# Tuning a nanobody against a Jiulongibacter sediminis cupin

Target, a cupin from Jiulongibacter sediminis (possibly one domain of it): MKNLNEIQFDSEKPSVNIIEKTDKSNYLAIGLLNKQVLTKHKTSFKTILTVLKGKILFKIGLKKIELKSLQVFEIPINEEHEVIGLDSENIFILFQEKQ

Starting nanobody: QVQLVESGGGLVQAGGSLRLSCAASGSISSFLQVGWYRQAPGKQRELVAVIFLSEIIFYADSVEGRSTISSDNAKNTVYLQLSSLKPEDTAVYYCNAVEGKGISPSDRADYWGQGTQVTVSS

This is the structural model for those sequences.
């Protein structure tokens, strides 16, 4: 059993944690403090983002999408995006299909 | 035990560039993260850049746009390219790696190199 409430936040950088990693998939937990940014990046993998705690701002192209607890979002392949923590502590999970 | 060896530091004039290397004794693809920190005289150590899972990159505000972190898994090496260097970039630069899986910090091990000096003259 793994408890995502036990992830350690970091004041200097995003908290990135492995839930499970295989040759075909990554399953990650991300912790962001208020105003922390997962910097603009692309992913070549189909990625499903699920918010577990708090609220985040998801920026993609010209769109800004607020996602809060229990909301799920599919991140488009090869589109630049960034994520900003809006609450004091924010936790979301990423599931990536690597093929 | 993982060993990290930094190289590529030196004296450079303002506006110049350096490429720092961090060679690991084990496979870097197995690390959760590899990062670069720096410590200037009289200051606390600060993050410069980090790469998570050889894939997800984060830069500190002070170097965004002037640095590039990358990895070469075949050589078990992480690079930090510094450009447009300023005298305030003068510091000892340290490589850090975190090994371990899972959610608990107690499942993690931190490794540090001995550092490489970067000196930027005006």
């Amino acid at each position: 059993m793994k408890n995502l409430n036990e992830i350690q936040f970091d004041s200097e950088k995003p908290s990135v944690n492995i839930i499970e990693k295989t040759d075909k998939s990554n399953y990650l937990a991300i912790g962001l403090l208020n105003k922390q940014v997962l910097t603009k990046h692309k992913t070549s993998f189909k990625t499903i983002l699920t918010v577990l705690k708090g609220k985040i701002l998801f920026k993609i192209g010209l769109k800004k999408i607020e996602l809060k607890s229990l909301q799920v979002f599919e991140i488009p392949i090869n589109e630049e995006h960034e994520v900003i923590g809006l609450d004091s502590e924010n936790i979301f999970i990423l599931f990536q299909e690597k093929q | 035990q993982v060993q990290l060896v930094e190289s590529g530091g030196g004296l450079v004039q303002a506006g110049g560039s350096l490429r720092l290397s961090c060679a690991a004794s084990g496979s870097i693809s197995s690390f959760l993260q590899v990062g670069w920190y720096r410590q200037a005289p009289g200051k606390q150590r600060e993050l410069v850049a980090v790469i998570f899972l050889s894939e997800i990159i984060f830069y500190a505000d002070s170097v965004e746009g002037r640095s590039t972190i990358s990895s070469d898994n075949a050589k078990n090496t992480v690079y930090l390219q510094l450009s447009s260097l300023k005298p305030e970039d003068t510091a000892v630069y340290y490589c850090n790696a975190v090994e371990g899986k899972g959610i608990s910090p107690s499942d993690r091990a931190d490794y540090w190199g001995q550092g490489t000096q970067v000196t930027v003259s005006s």

The site centered on a target strand carrying V16, N17 and I18, near the K13–P14 loop and the N-terminal segment. At the start, the binder's CDR1 touched I18, its CDR2 stretched from K13 to L28, and its CDR3 reached L4, I7 and N17. Numbering is sequential along each chain rather than by an antibody scheme, and changes always refer to the binder.

All structures and binding effects here were predicted, and none was measured in a lab.

## 1. L32I

L32I was predicted to be harmless. Isoleucine packed against the target's I18 just as leucine had, so this CDR1 position seemed indifferent to branching. The starting sequence remained the working design.

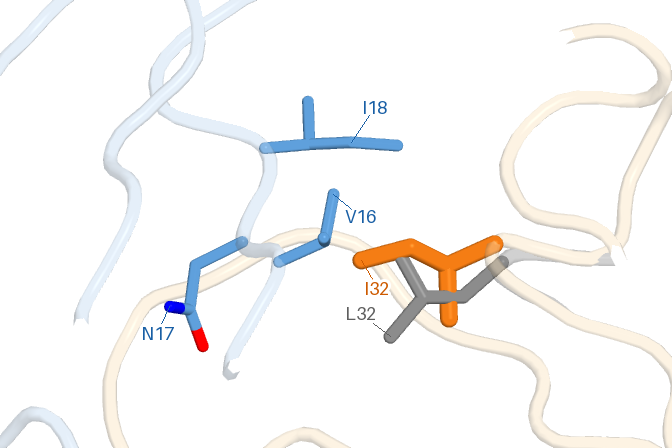
L32I (old side chain gray, new orange) beside target V16, N17 and I18 (blue). Throughout, dashed lines are the polar contacts of just the one model drawn; only those that persist from model to model count as bonds in the text.

## 2. L32N

L32N scored level with the working design and was not kept. Polar asparagine still lay against target I18, suggesting that hydrophobicity was optional here. Elsewhere, binder K101 gained a salt bridge to target E20, while binder I103 left target I19.

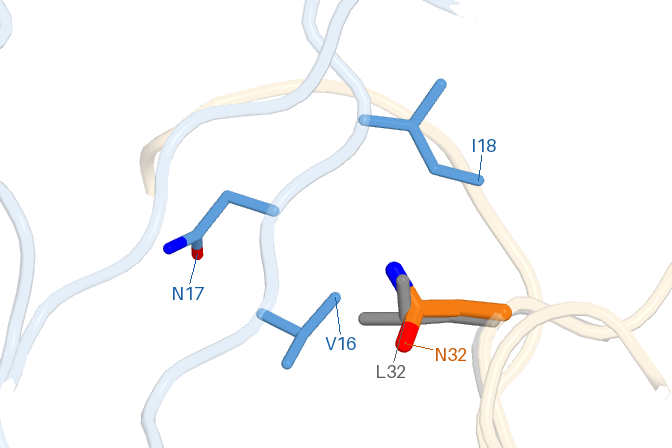
L32N near target V16, N17 and I18.

## 3. L32F+G102W

L32F+G102W scored far below the working design. F32 stayed on target I18, and in CDR3, tryptophan covered target K2, L4, I7, N17 and I18 where glycine had made little contact. Its neighbor I103, however, lost target L4, E6 and I19. The added bulk may have displaced existing packing.

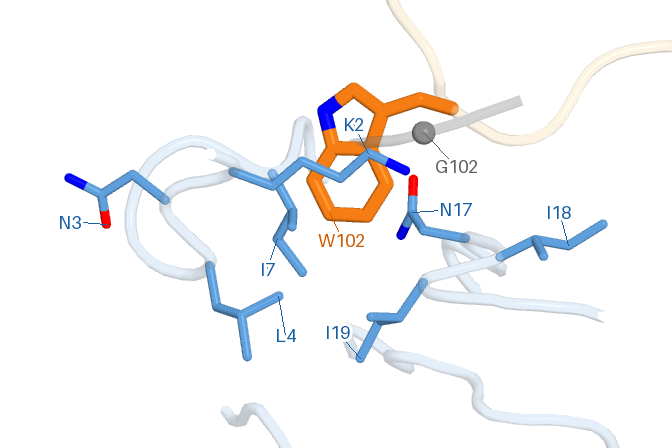
G102W among target K2, L4, I7, N17 and I18.

## 4. F52E+L53I

F52E+L53I was predicted to be very harmful, and no reliable pose emerged. In CDR2, F52 had rested on target K13 and V16, and L53 on target I18 and L28. Burying a charge against valine is plausibly costly, but the two changes could not be separated.

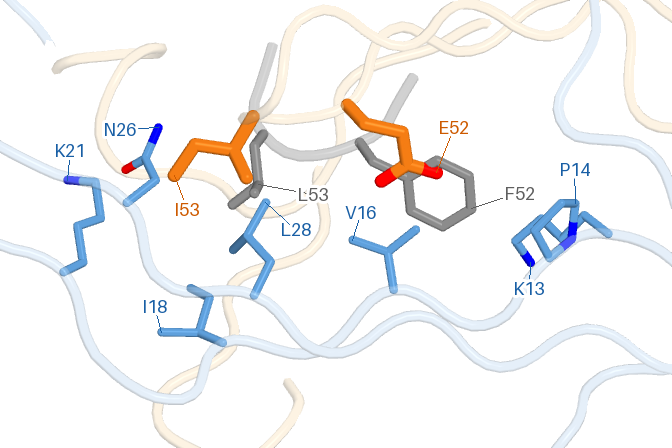
F52E+L53I with target K13, V16, I18 and L28.

## 5. F52V

F52V alone made the nanobody much less likely to bind, by the model. Valine kept target V16 but lost K13. Binder L53 also came off target I18, and framework L47 off target E12. Despite new hydrogen bonds elsewhere, a small side chain apparently could not replace the ring.

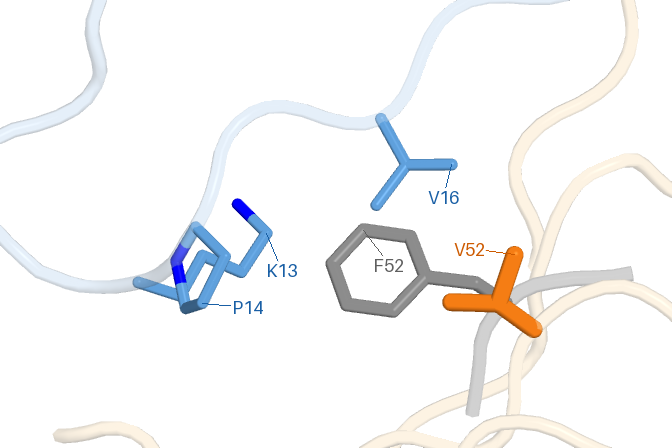
F52V facing target K13, P14 and V16.

## 6. R108L

The predicted effect of R108L was negative. This CDR3 arginine had hydrogen-bonded to target N17, whereas leucine, which has no polar side-chain group, found no lasting partner. Losing that bond probably contributed, though binder I103 also slipped off target I19.

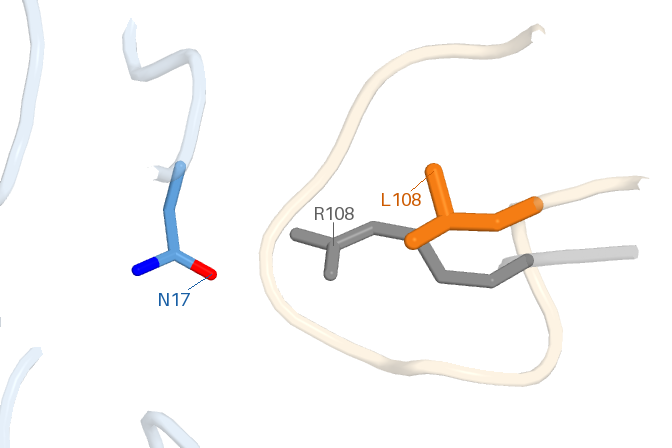
R108L opposite target N17.

## 7. I57L+G102P

I57L+G102P underperformed in silico. CDR2 position 57 went from grazing target T39 to forming a backbone hydrogen bond with it, while P102, like glycine, hardly met the target. Binder I103 lost target E6 and I19, perhaps because proline constrained CDR3.

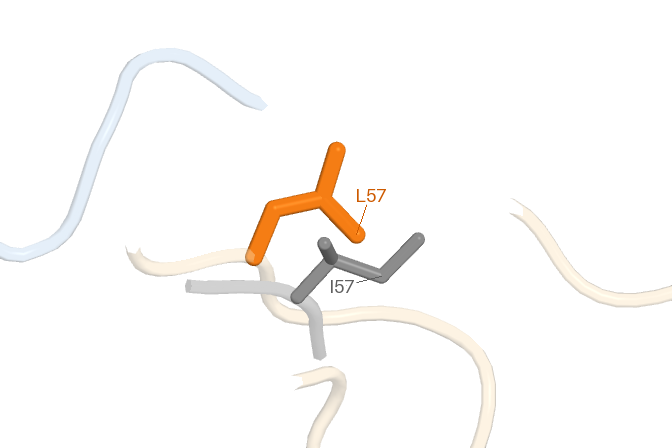
I57L, with no target residue close enough to draw.

## 8. S30D+E55G

S30D+E55G outperformed the working design in silico and replaced it. In CDR1, S30 had lacked a stable partner, but aspartate formed a salt bridge with target K21. E55 had only brushed target N26, F45 and Q96, and glycine brushed H41 and K42 instead.

Binder L53 now reached target N26, and S54 gained a backbone hydrogen bond with target Q96, although L47 lost target E12. Charge pairing, a better-seated CDR2 or both could explain the gain.

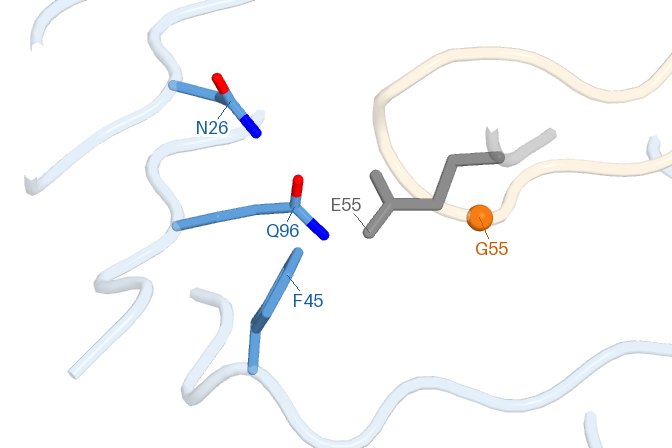
E55G near target N26, F45 and Q96.

## 9. L32S+I57T

L32S+I57T was predicted to be harmful. Serine gave up leucine's packing on target V16 and I18. In the working design, I57 paired backbone to backbone with target T39 and leaned on H41, but threonine only skimmed T39. The salt bridge to target K21 also vanished, so these smaller polar residues may have loosened both loops.

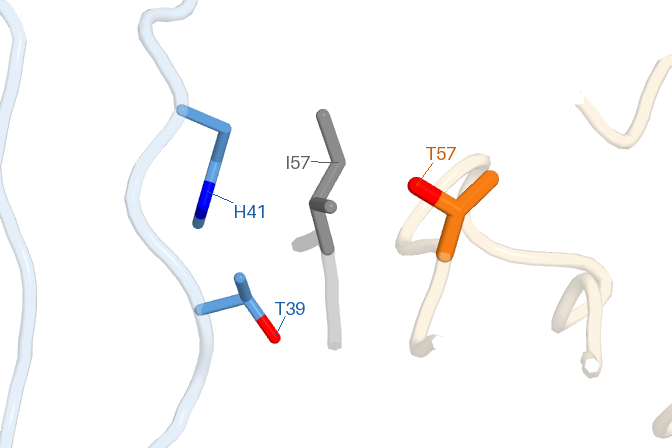
I57T beside target T39 and H41.

## 10. F52L

F52L scored far below the working design. Phenylalanine had packed on target V16, and with leucine the complex could not be placed with confidence. As with valine, hydrophobicity alone seemed insufficient.

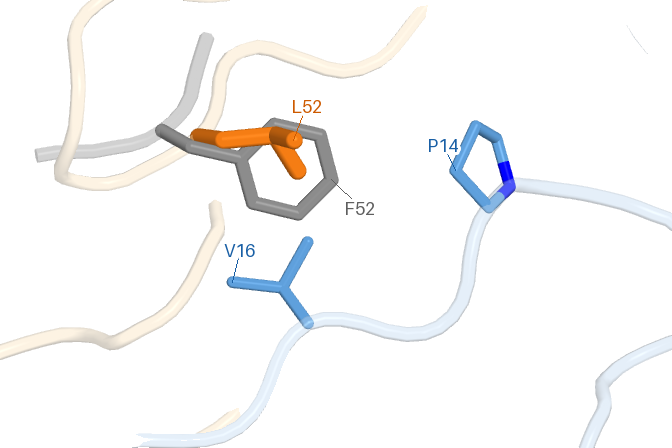
F52L near target P14 and V16.

## 11. L32F+I103F

For L32F+I103F, the predicted effect was strongly negative. F32 retained target V16 and I18, and F103 kept most of isoleucine's N-terminal contacts while adding target I18 and I19. Yet binder D30 lost its salt bridge to target K21, and G102 its backbone bond to target I18. Either ring might have pushed the loops out of position.

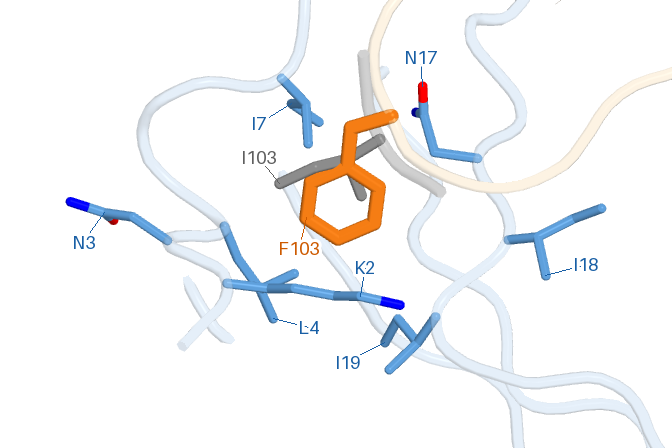
I103F among target L4, I7, N17, I18 and I19.

## 12. L32N+Q33L

L32N+Q33L was far less likely to bind, by the model, and docked differently. N32 traded packing on target V16 and I18 for a hydrogen bond to target Y27. Q33 had grazed target K13, while L33 held no steady contact. L32N had been tolerated earlier, which cast suspicion on Q33L, but the background had changed since then.

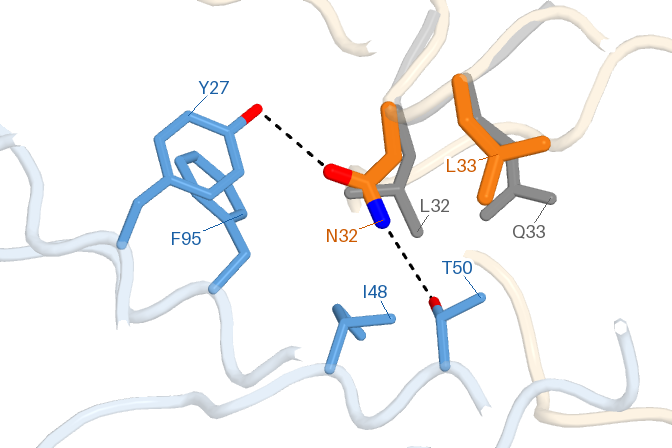
L32N+Q33L near target Y27, I48, T50 and F95, with the old binder overlaid on the new pose.

## 13. S54G

S54G was predicted to be helpful and joined the working design. The backbone hydrogen bond with target Q96 survived, while binder I56 lost target I30 and H41, and F58 lost target E12. These contacts did not explain the gain. Glycine may simply have eased the CDR2 turn.

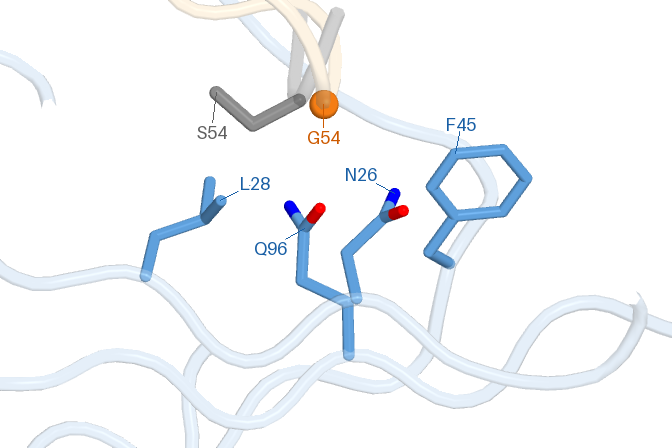
S54G beside target N26, L28, F45 and Q96.

## 14. F58I+I103L

F58I+I103L underperformed badly in silico. In CDR2, F58 had spanned target K13, P14 and V37, whereas isoleucine touched P14 and L38. L103 kept target K2, L4 and I7 but exchanged N3 and N17 for I19, and binder G102 lost its backbone bond to target I18. Shape seemed to matter at one or both positions.

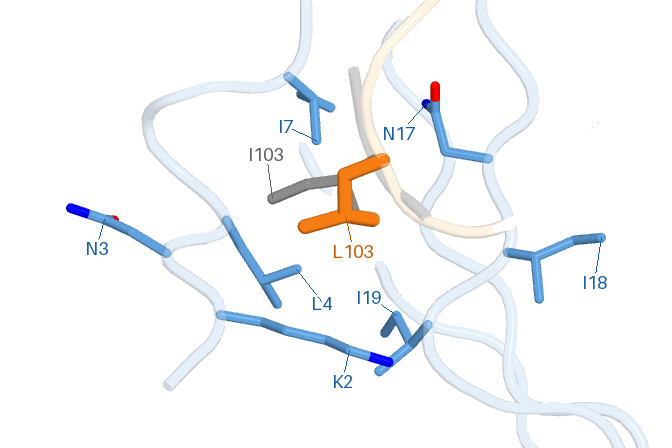
I103L among target K2, L4, I7, N17 and I19.

## 15. D30S+I57P

D30S+I57P scored well below the working design, by a large margin. Restoring serine removed the salt bridge to target K21. Proline, which lacks a backbone NH, kept a hydrogen bond to target T39 but lost the backbone-to-backbone pairing and the packing on H41. Binder G54 also released target Q96. Any of these losses could have mattered.

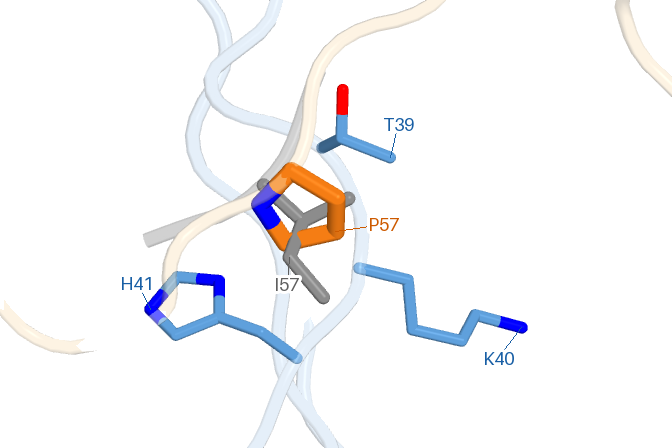
I57P next to target T39, K40 and H41.

## 16. Q33E+Y59L

Q33E+Y59L was more likely to bind, by the model, and became the working design. Glutamate turned a glancing contact with target K13 into a salt bridge. In CDR2, L59 preserved tyrosine's packing and backbone hydrogen bond with target T39. The backbone bond to target I18 moved from binder G102 to I103. The new charge pair was the most obvious explanation, though neither change was tested alone.

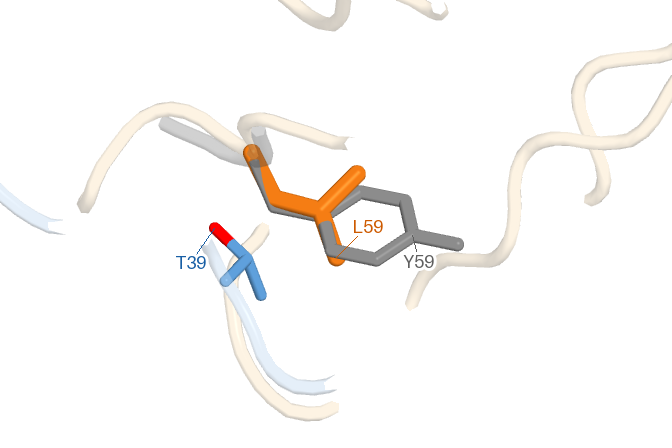
Y59L against target T39.

## 17. F52L+G102A

The predicted effect of F52L+G102A was negative, so the pair was dropped. This time leucine matched phenylalanine's contacts with target P14 and V16, while A102 lost glycine's light touch on target I18. Binder I103 lost its backbone bond to target I18, and binder E64 came near the like-charged target E82. A poorer fit at 52 or a shifted CDR3 could have been responsible.

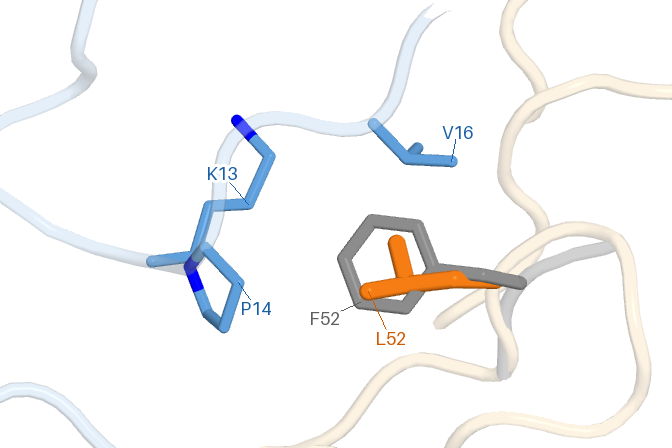
F52L facing target K13, P14 and V16.

## The final design

The best design carried S30D+Q33E+S54G+E55G+Y59L. It scored far above the starting nanobody, with a confidently predicted interface.

Final sequence: QVQLVESGGGLVQAGGSLRLSCAASGSISDFLEVGWYRQAPGKQRELVAVIFLGGIIFLADSVEGRSTISSDNAKNTVYLQLSSLKPEDTAVYYCNAVEGKGISPSDRADYWGQGTQVTVSS

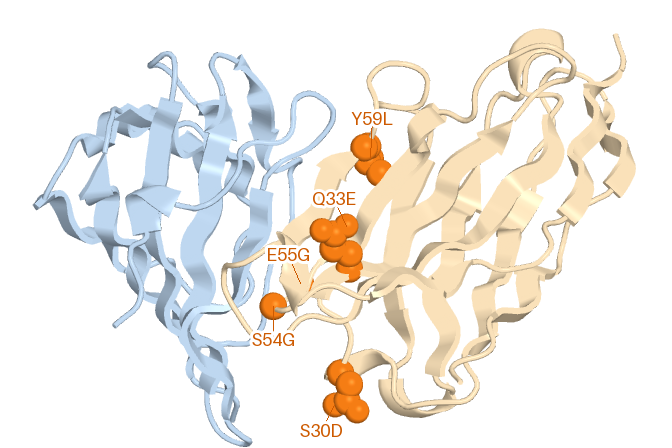
The final complex, with the target pale blue, the binder pale orange and the changed side chains as orange spheres.

## What this target wants

The predictions favored a hydrophobic center flanked by acidic residues. Binder F52 covered target P14 and V16, L53 met I18 and L28, F58 lay across K13, P14 and V37, and I103 packed into the target's N-terminal segment. Binder D30 and E33 paired with target K21 and K13, although each arrived alongside another change.

The models also favored glycine at binder 54 and, with less direct evidence, at 55. Binder I57 and L59 held target T39 through backbone hydrogen bonds, and R108 supplied a polar partner for target N17. Position 32 tolerated leucine, isoleucine or asparagine in the starting design.

The clearest things to avoid were replacing F52, which lowered predicted binding every time, and making 108 leucine. Paired changes also argued against a ring at 32, anything larger than glycine at 102, and swapping I57, F58 or I103. Extra contacts were a poor guide when they came at the expense of existing packing, salt bridges or backbone bonds.